Student: Here is a nanobody against GTP cyclohydrolase from Thermoactinomycetaceae.

Target: MFLAILHYLLTAEEVAKHRQAHRDYLDTCYRKKQLIASGPMVPPTGGLILFRVKKREEVEQIIEQDPFFKNGVAEYQVMEFDAVKSDPEFRAMFLDE

Starting design: QVQLQESGGGLVQPGGSLRLSCAASGRTDNTPGMSWFRQAPGKEREFVATARWSGGRTFYADSVQGRFTVSRDNAKNTVYLQMNSLKPEDTAVYYCAILVYDPSGTPSLYWGQGTQVTVSS

How does it sit?

Tutor: The structures and outcomes here are all predictions, with no measured affinities behind them. Numbering is sequential along each chain, without an antibody scheme.

In the binder's CDR1, P32 rests against target E75, Y76 and Q77. In CDR2, T50, R52 and F59 gather around target F69, while R52 forms salt bridges with target E60 and E75, and R57 with target E64. In CDR3, L99, Y101 and P107 meet target H7. Framework F37 covers target L9, L10 and G72, and F47 lies along target K70 to G72. Binder E44 pairs with target K17 but sits near the like-charged target E14.

Student: What does the binder mutation Y101→R do?

Tutor: Computed binding goes down sharply. The tyrosine lies against target H7 and Q77, and with arginine the binder has no reliable placement. A flexible, charged chain probably cannot replace that flat ring.

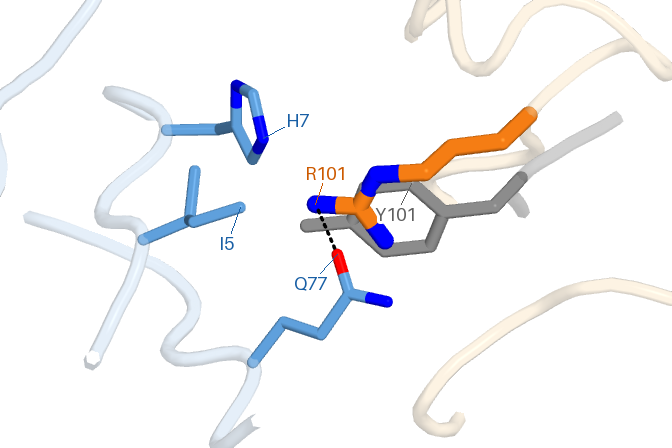
Y101→R near target I5, H7 and Q77, with the old side chain gray, the new one orange and target residues blue. In every panel, a dashed line is a polar contact in that particular model; the discussion ignores those that don't recur across predictions.

Student: And P107→L, in the same loop?

Tutor: It scores far below the starting design. Proline touches target H7, while the leucine variant cannot be placed with confidence. Leucine is also nonpolar, so proline's shape or its restraint on the backbone may be what matters.

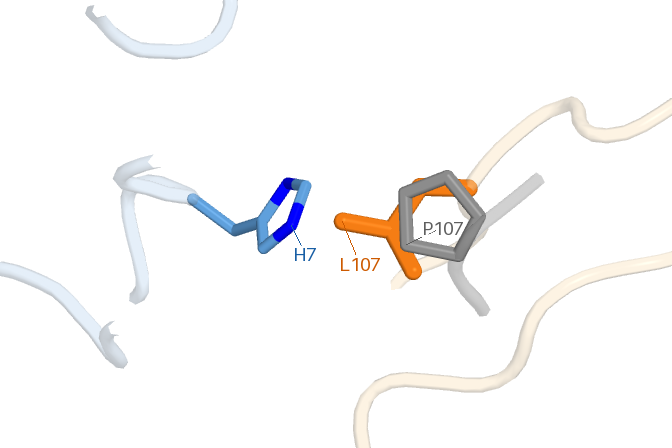
P107→L beside target H7.

Student: What about F59→H in CDR2?

Tutor: That is predicted to be harmful. Phenylalanine leans on target E64 and F69, and with histidine the pose becomes uncertain. A smaller, more polar ring is plausibly a poorer partner for target F69.

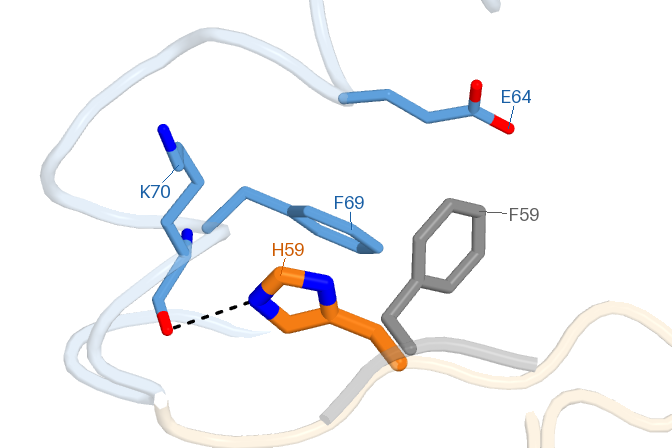
F59→H with target E64, F69 and K70.

Student: How does P32→F fare in CDR1?

Tutor: The variant is expected to be a much weaker binder. Proline fits against target E75, Y76 and Q77, and no dependable pose emerges with phenylalanine. Its large, rigid ring may not fit along that strand.

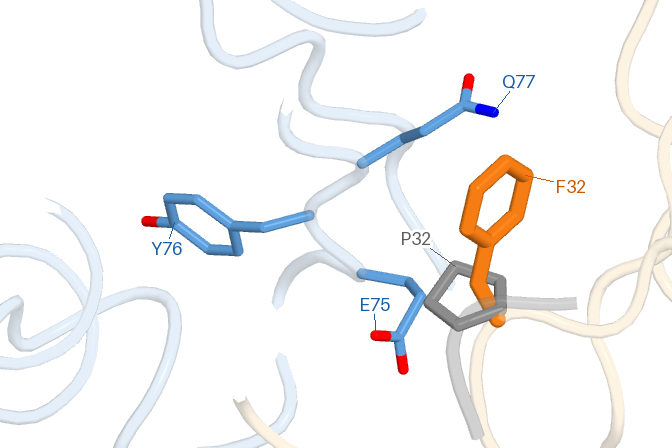
P32→F laid onto the earlier design's pose, by target E75, Y76 and Q77.

Student: What happens with P107→F?

Tutor: It scores below the start. An aromatic ring could in principle stack on target H7, where proline sits, but no trustworthy arrangement appears. The loss is milder than with leucine, so bulk alone seems not to explain it.

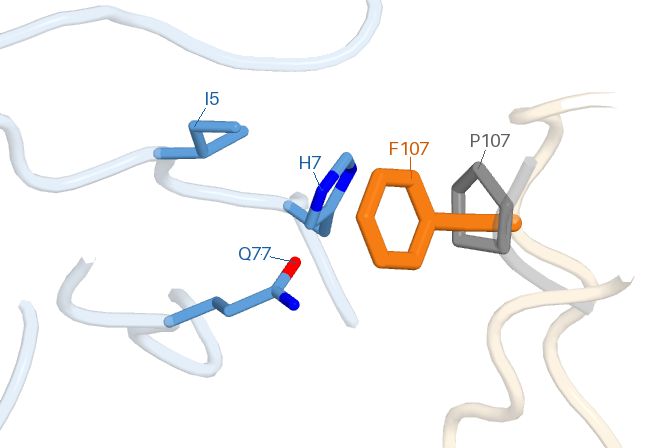
P107→F with target I5, H7 and Q77.

Student: And T31→S in CDR1?

Tutor: Computed binding goes up, making this the best design so far. Neither threonine nor serine keeps a lasting contact with the target. Elsewhere, framework R45 gains a salt bridge with target E14, but the contacts don't explain how removing a methyl group would cause that. S31 is carried forward.

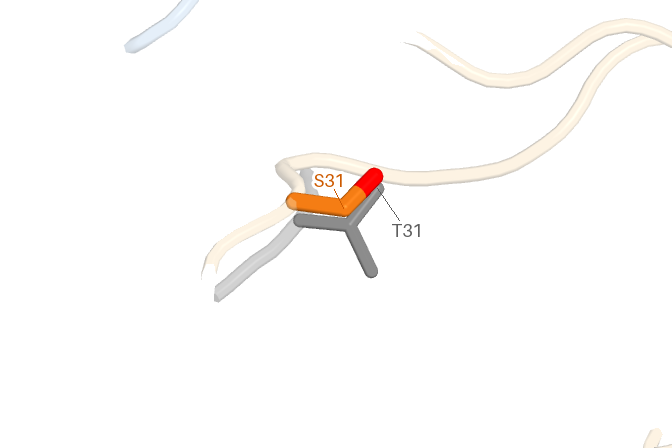
T31→S, with no target residue close enough to draw.

Student: On that background, what does P107→S do?

Tutor: It is predicted to be harmful. Serine still touches target H7 and even adds a hydrogen bond to it. However, binder R45 loses its bridge to target E14, and binder E44 sits near that like charge. A hydrogen bond may not repay the loss of proline's stiffness.

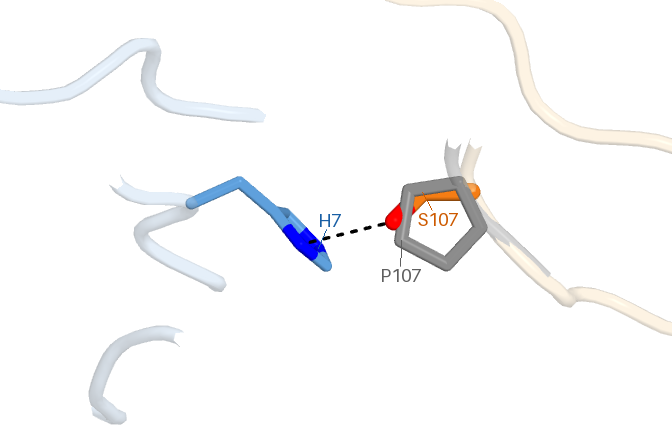
P107→S next to target H7.

Student: What about P107→K?

Tutor: Computed binding goes down steeply. Proline's contact with target H7 gives way to an unsettled pose. With leucine, phenylalanine, serine and lysine all falling short, the likeliest reading is that proline shapes this loop.

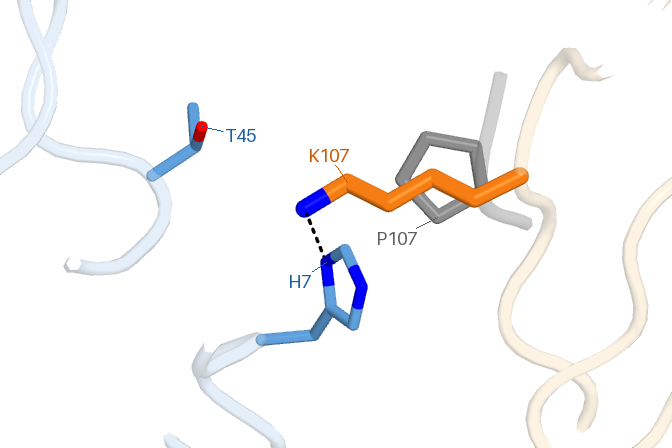
P107→K with target H7 and T45.

Student: How does F59→W compare?

Tutor: It scores below the best design so far. Tryptophan keeps the contact with target F69 but loses target E64. The salt bridges from binder R45 to target E14 and binder R52 to target E60 also go, as does binder P32's contact with target Y76. The larger ring may nudge the whole binder out of position.

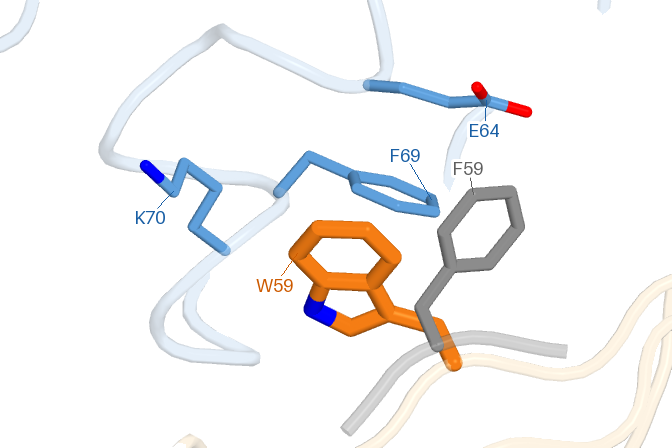
F59→W among target E64, F69 and K70.

Student: And T50→A, also in CDR2?

Tutor: This is expected to be a far weaker binder. Threonine sits against target F69, and the alanine variant finds no convincing position. Losing both a methyl and a hydroxyl could leave a gap there or unsettle the loop.

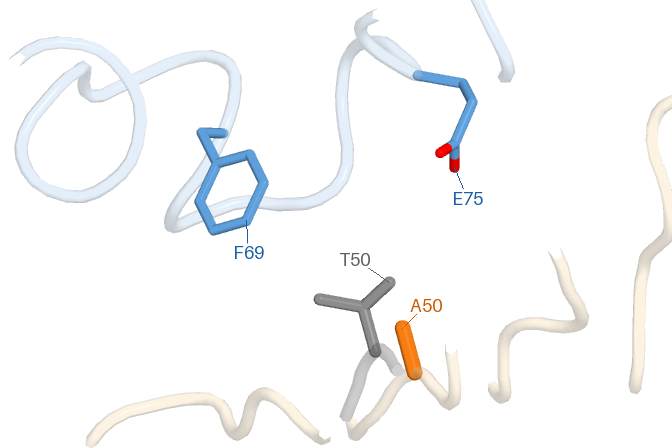
T50→A with target F69 and E75.

Student: What comes of L99→T in CDR3?

Tutor: It is predicted to be very harmful. Leucine reaches target H7 and E75, whereas with threonine the placement is unreliable. The shorter, more polar side chain probably cannot fill the same space.

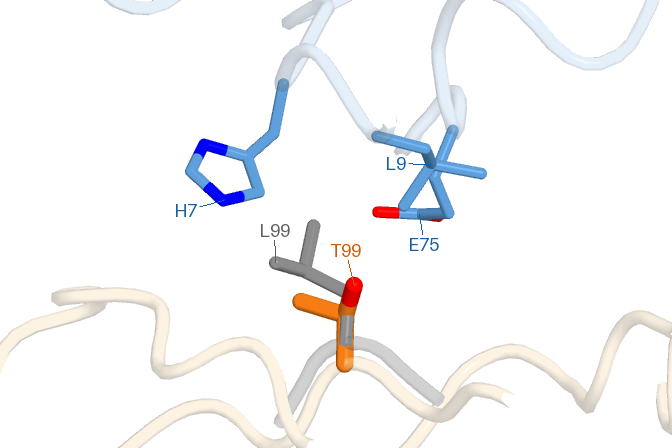
L99→T near target H7, L9 and E75.

Student: What does G55→N do in CDR2?

Tutor: Computed binding goes up by a large margin, and N55 is kept. Glycine has no regular partner, while asparagine hydrogen-bonds to target E64. Binder S54 also gains a hydrogen bond to target E60, and binder R57 a salt bridge to target E57.

Hydrogen-bond donors and positive charges suit this acidic helix. Those gains seem to outweigh binder Y101 losing target H7 and binder E44 approaching target E14 again.

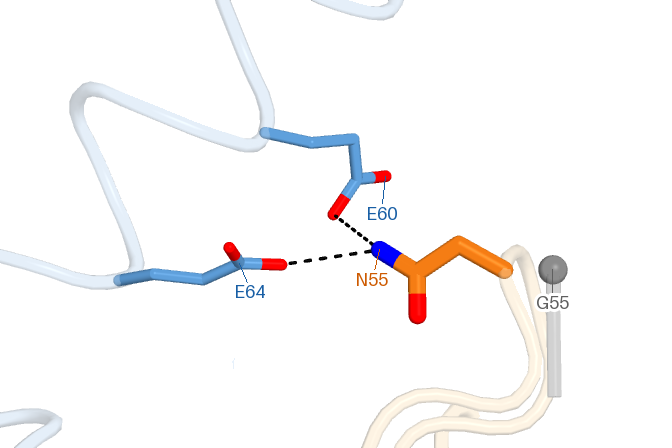
G55→N with target E60 and E64.

Student: And F59→P on that design?

Tutor: It scores far below the best design so far. The ring that meets target E64 and F69 is gone, and the pose is in doubt. Proline also removes a backbone hydrogen-bond donor, which could distort this stretch of the binder.

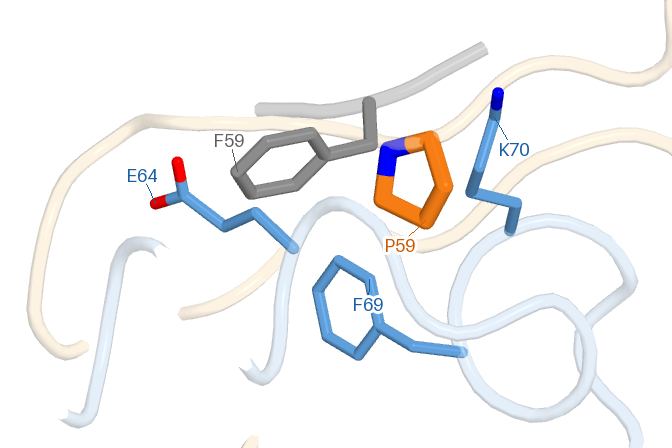
F59→P beside target E64, F69 and K70.

Student: How does the round with P32→L go?

Tutor: The variant is expected to be a stronger binder, so L32 joins S31 and N55. Going into this round, proline touches target E75 and Y76; leucine touches E75 and Q77. Binder Y101 regains target H7, binder L99 reaches target L9, and binder E44 settles against target K17, away from E14.

In exchange, binder T50 loses target F69, and binder R52 its bridge to target E75. Leucine may offer reach along the strand without phenylalanine's rigid bulk.

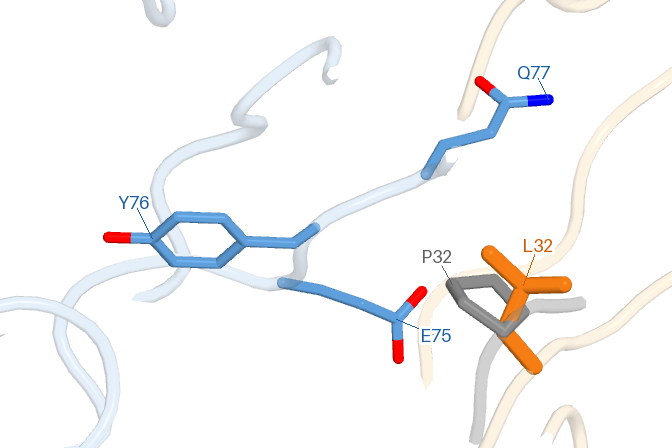
P32→L along target E75, Y76 and Q77.

Student: What about L99→F?

Tutor: It is predicted to be harmless but no real help, so L99 stays. Leucine now contacts target L9 and E75, and phenylalanine adds target H7 and Y8. CDR2 gains contacts too, including binder T50 with target F69, while framework W111 loses target L10. Touching more of the target need not raise computed binding.

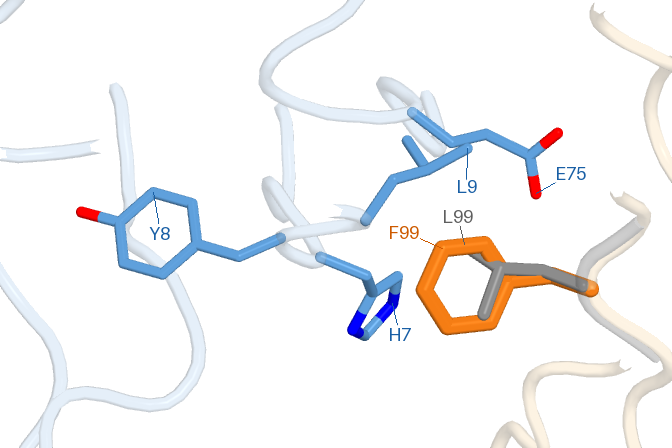
L99→F with target H7, Y8, L9 and E75.

Student: And R57→P in CDR2?

Tutor: Computed binding goes down a long way. Arginine forms a salt bridge with target E64, and the proline variant has no credible pose. Both the lost charge and a constrained backbone could contribute.

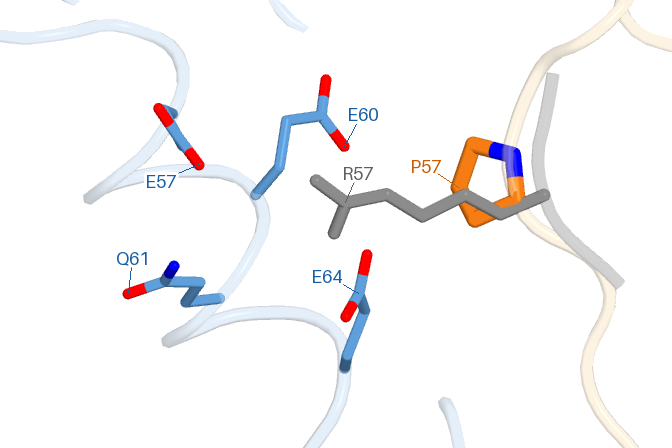
R57→P laid onto the earlier design's pose, near target E57, E60, Q61 and E64.

Student: What does R57→N give?

Tutor: It is expected to be a weaker binder. Asparagine still reaches target E64, but with a hydrogen bond in place of the salt bridge, and binder N55 loses a hydrogen bond to target E60. This suggests that the acidic helix favors arginine's charge and length over a neutral amide here.

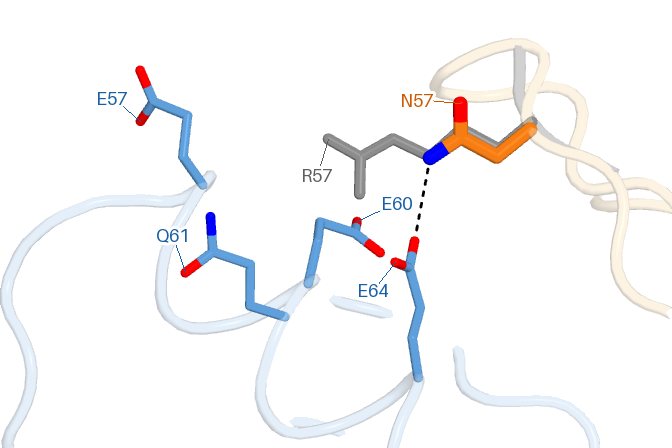
R57→N facing target E57, E60, Q61 and E64.

Student: How about L32→I?

Tutor: It scores about level with the best design so far, and L32 remains. Both isomers lie against target E75 and Q77, so the site seems to accept either branching pattern. Binder N55 gains a hydrogen bond to target E64 and binder L99 touches target H7, without clear benefit.

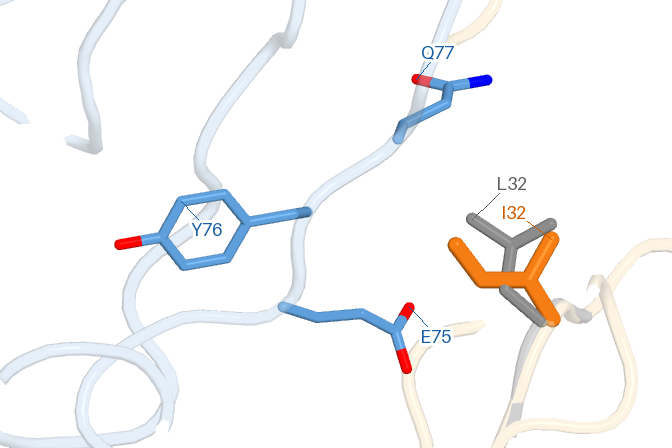
L32→I by target E75, Y76 and Q77.

Student: And its neighbor, G33→S?

Tutor: Computed binding is essentially unchanged, so G33 stays. Glycine only grazes target E75, while serine hydrogen-bonds to it, and binder Y101 also comes to rest against it. The new bond may only repay the cost of taking water away from these polar groups.

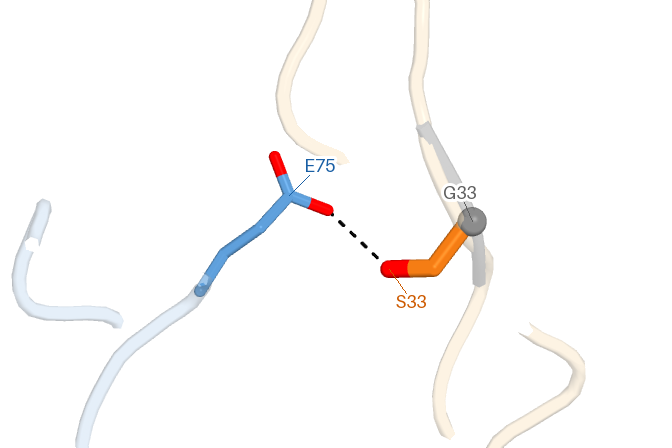
G33→S with target E75.

Student: Which design comes out best overall?

Tutor: The one carrying T31→S, P32→L and G55→N. It scores far above the start, and its interface is predicted with confidence.

Final design: QVQLQESGGGLVQPGGSLRLSCAASGRTDNSLGMSWFRQAPGKEREFVATARWSNGRTFYADSVQGRFTVSRDNAKNTVYLQMNSLKPEDTAVYYCAILVYDPSGTPSLYWGQGTQVTVSS

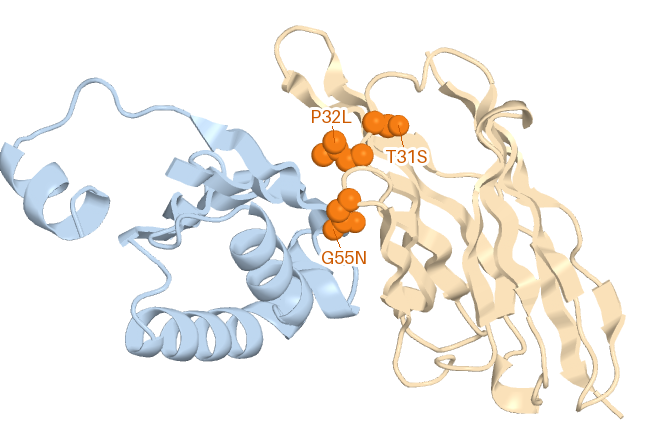
The whole final complex, with the target pale blue, the binder pale orange and the side chains that differ from the start as orange spheres.

Student: So what does this target want from a binder?

Tutor: The predictions favor positive charges and hydrogen-bond donors facing the acidic helix: binder R52 and N55 at target E60, and binder R57 at target E64. Beside target F69, they prefer binder F59 to histidine, tryptophan or proline, and T50 to alanine.

Along the target's strands, they favor leucine or isoleucine at binder position 32, leucine or phenylalanine at 99, tyrosine at 101 and proline at 107. Serine at 31 seems to help indirectly. Framework F37, F47 and W111 supply aromatic surface, and E44 and R45 pair with target K17 and E14, though no mutation tests these.

They disfavor a bulky ring at binder position 32, a short polar side chain at 99, arginine at 101, and giving up R57 or P107. An added contact appears worthwhile only when the rest of the interface stays well seated.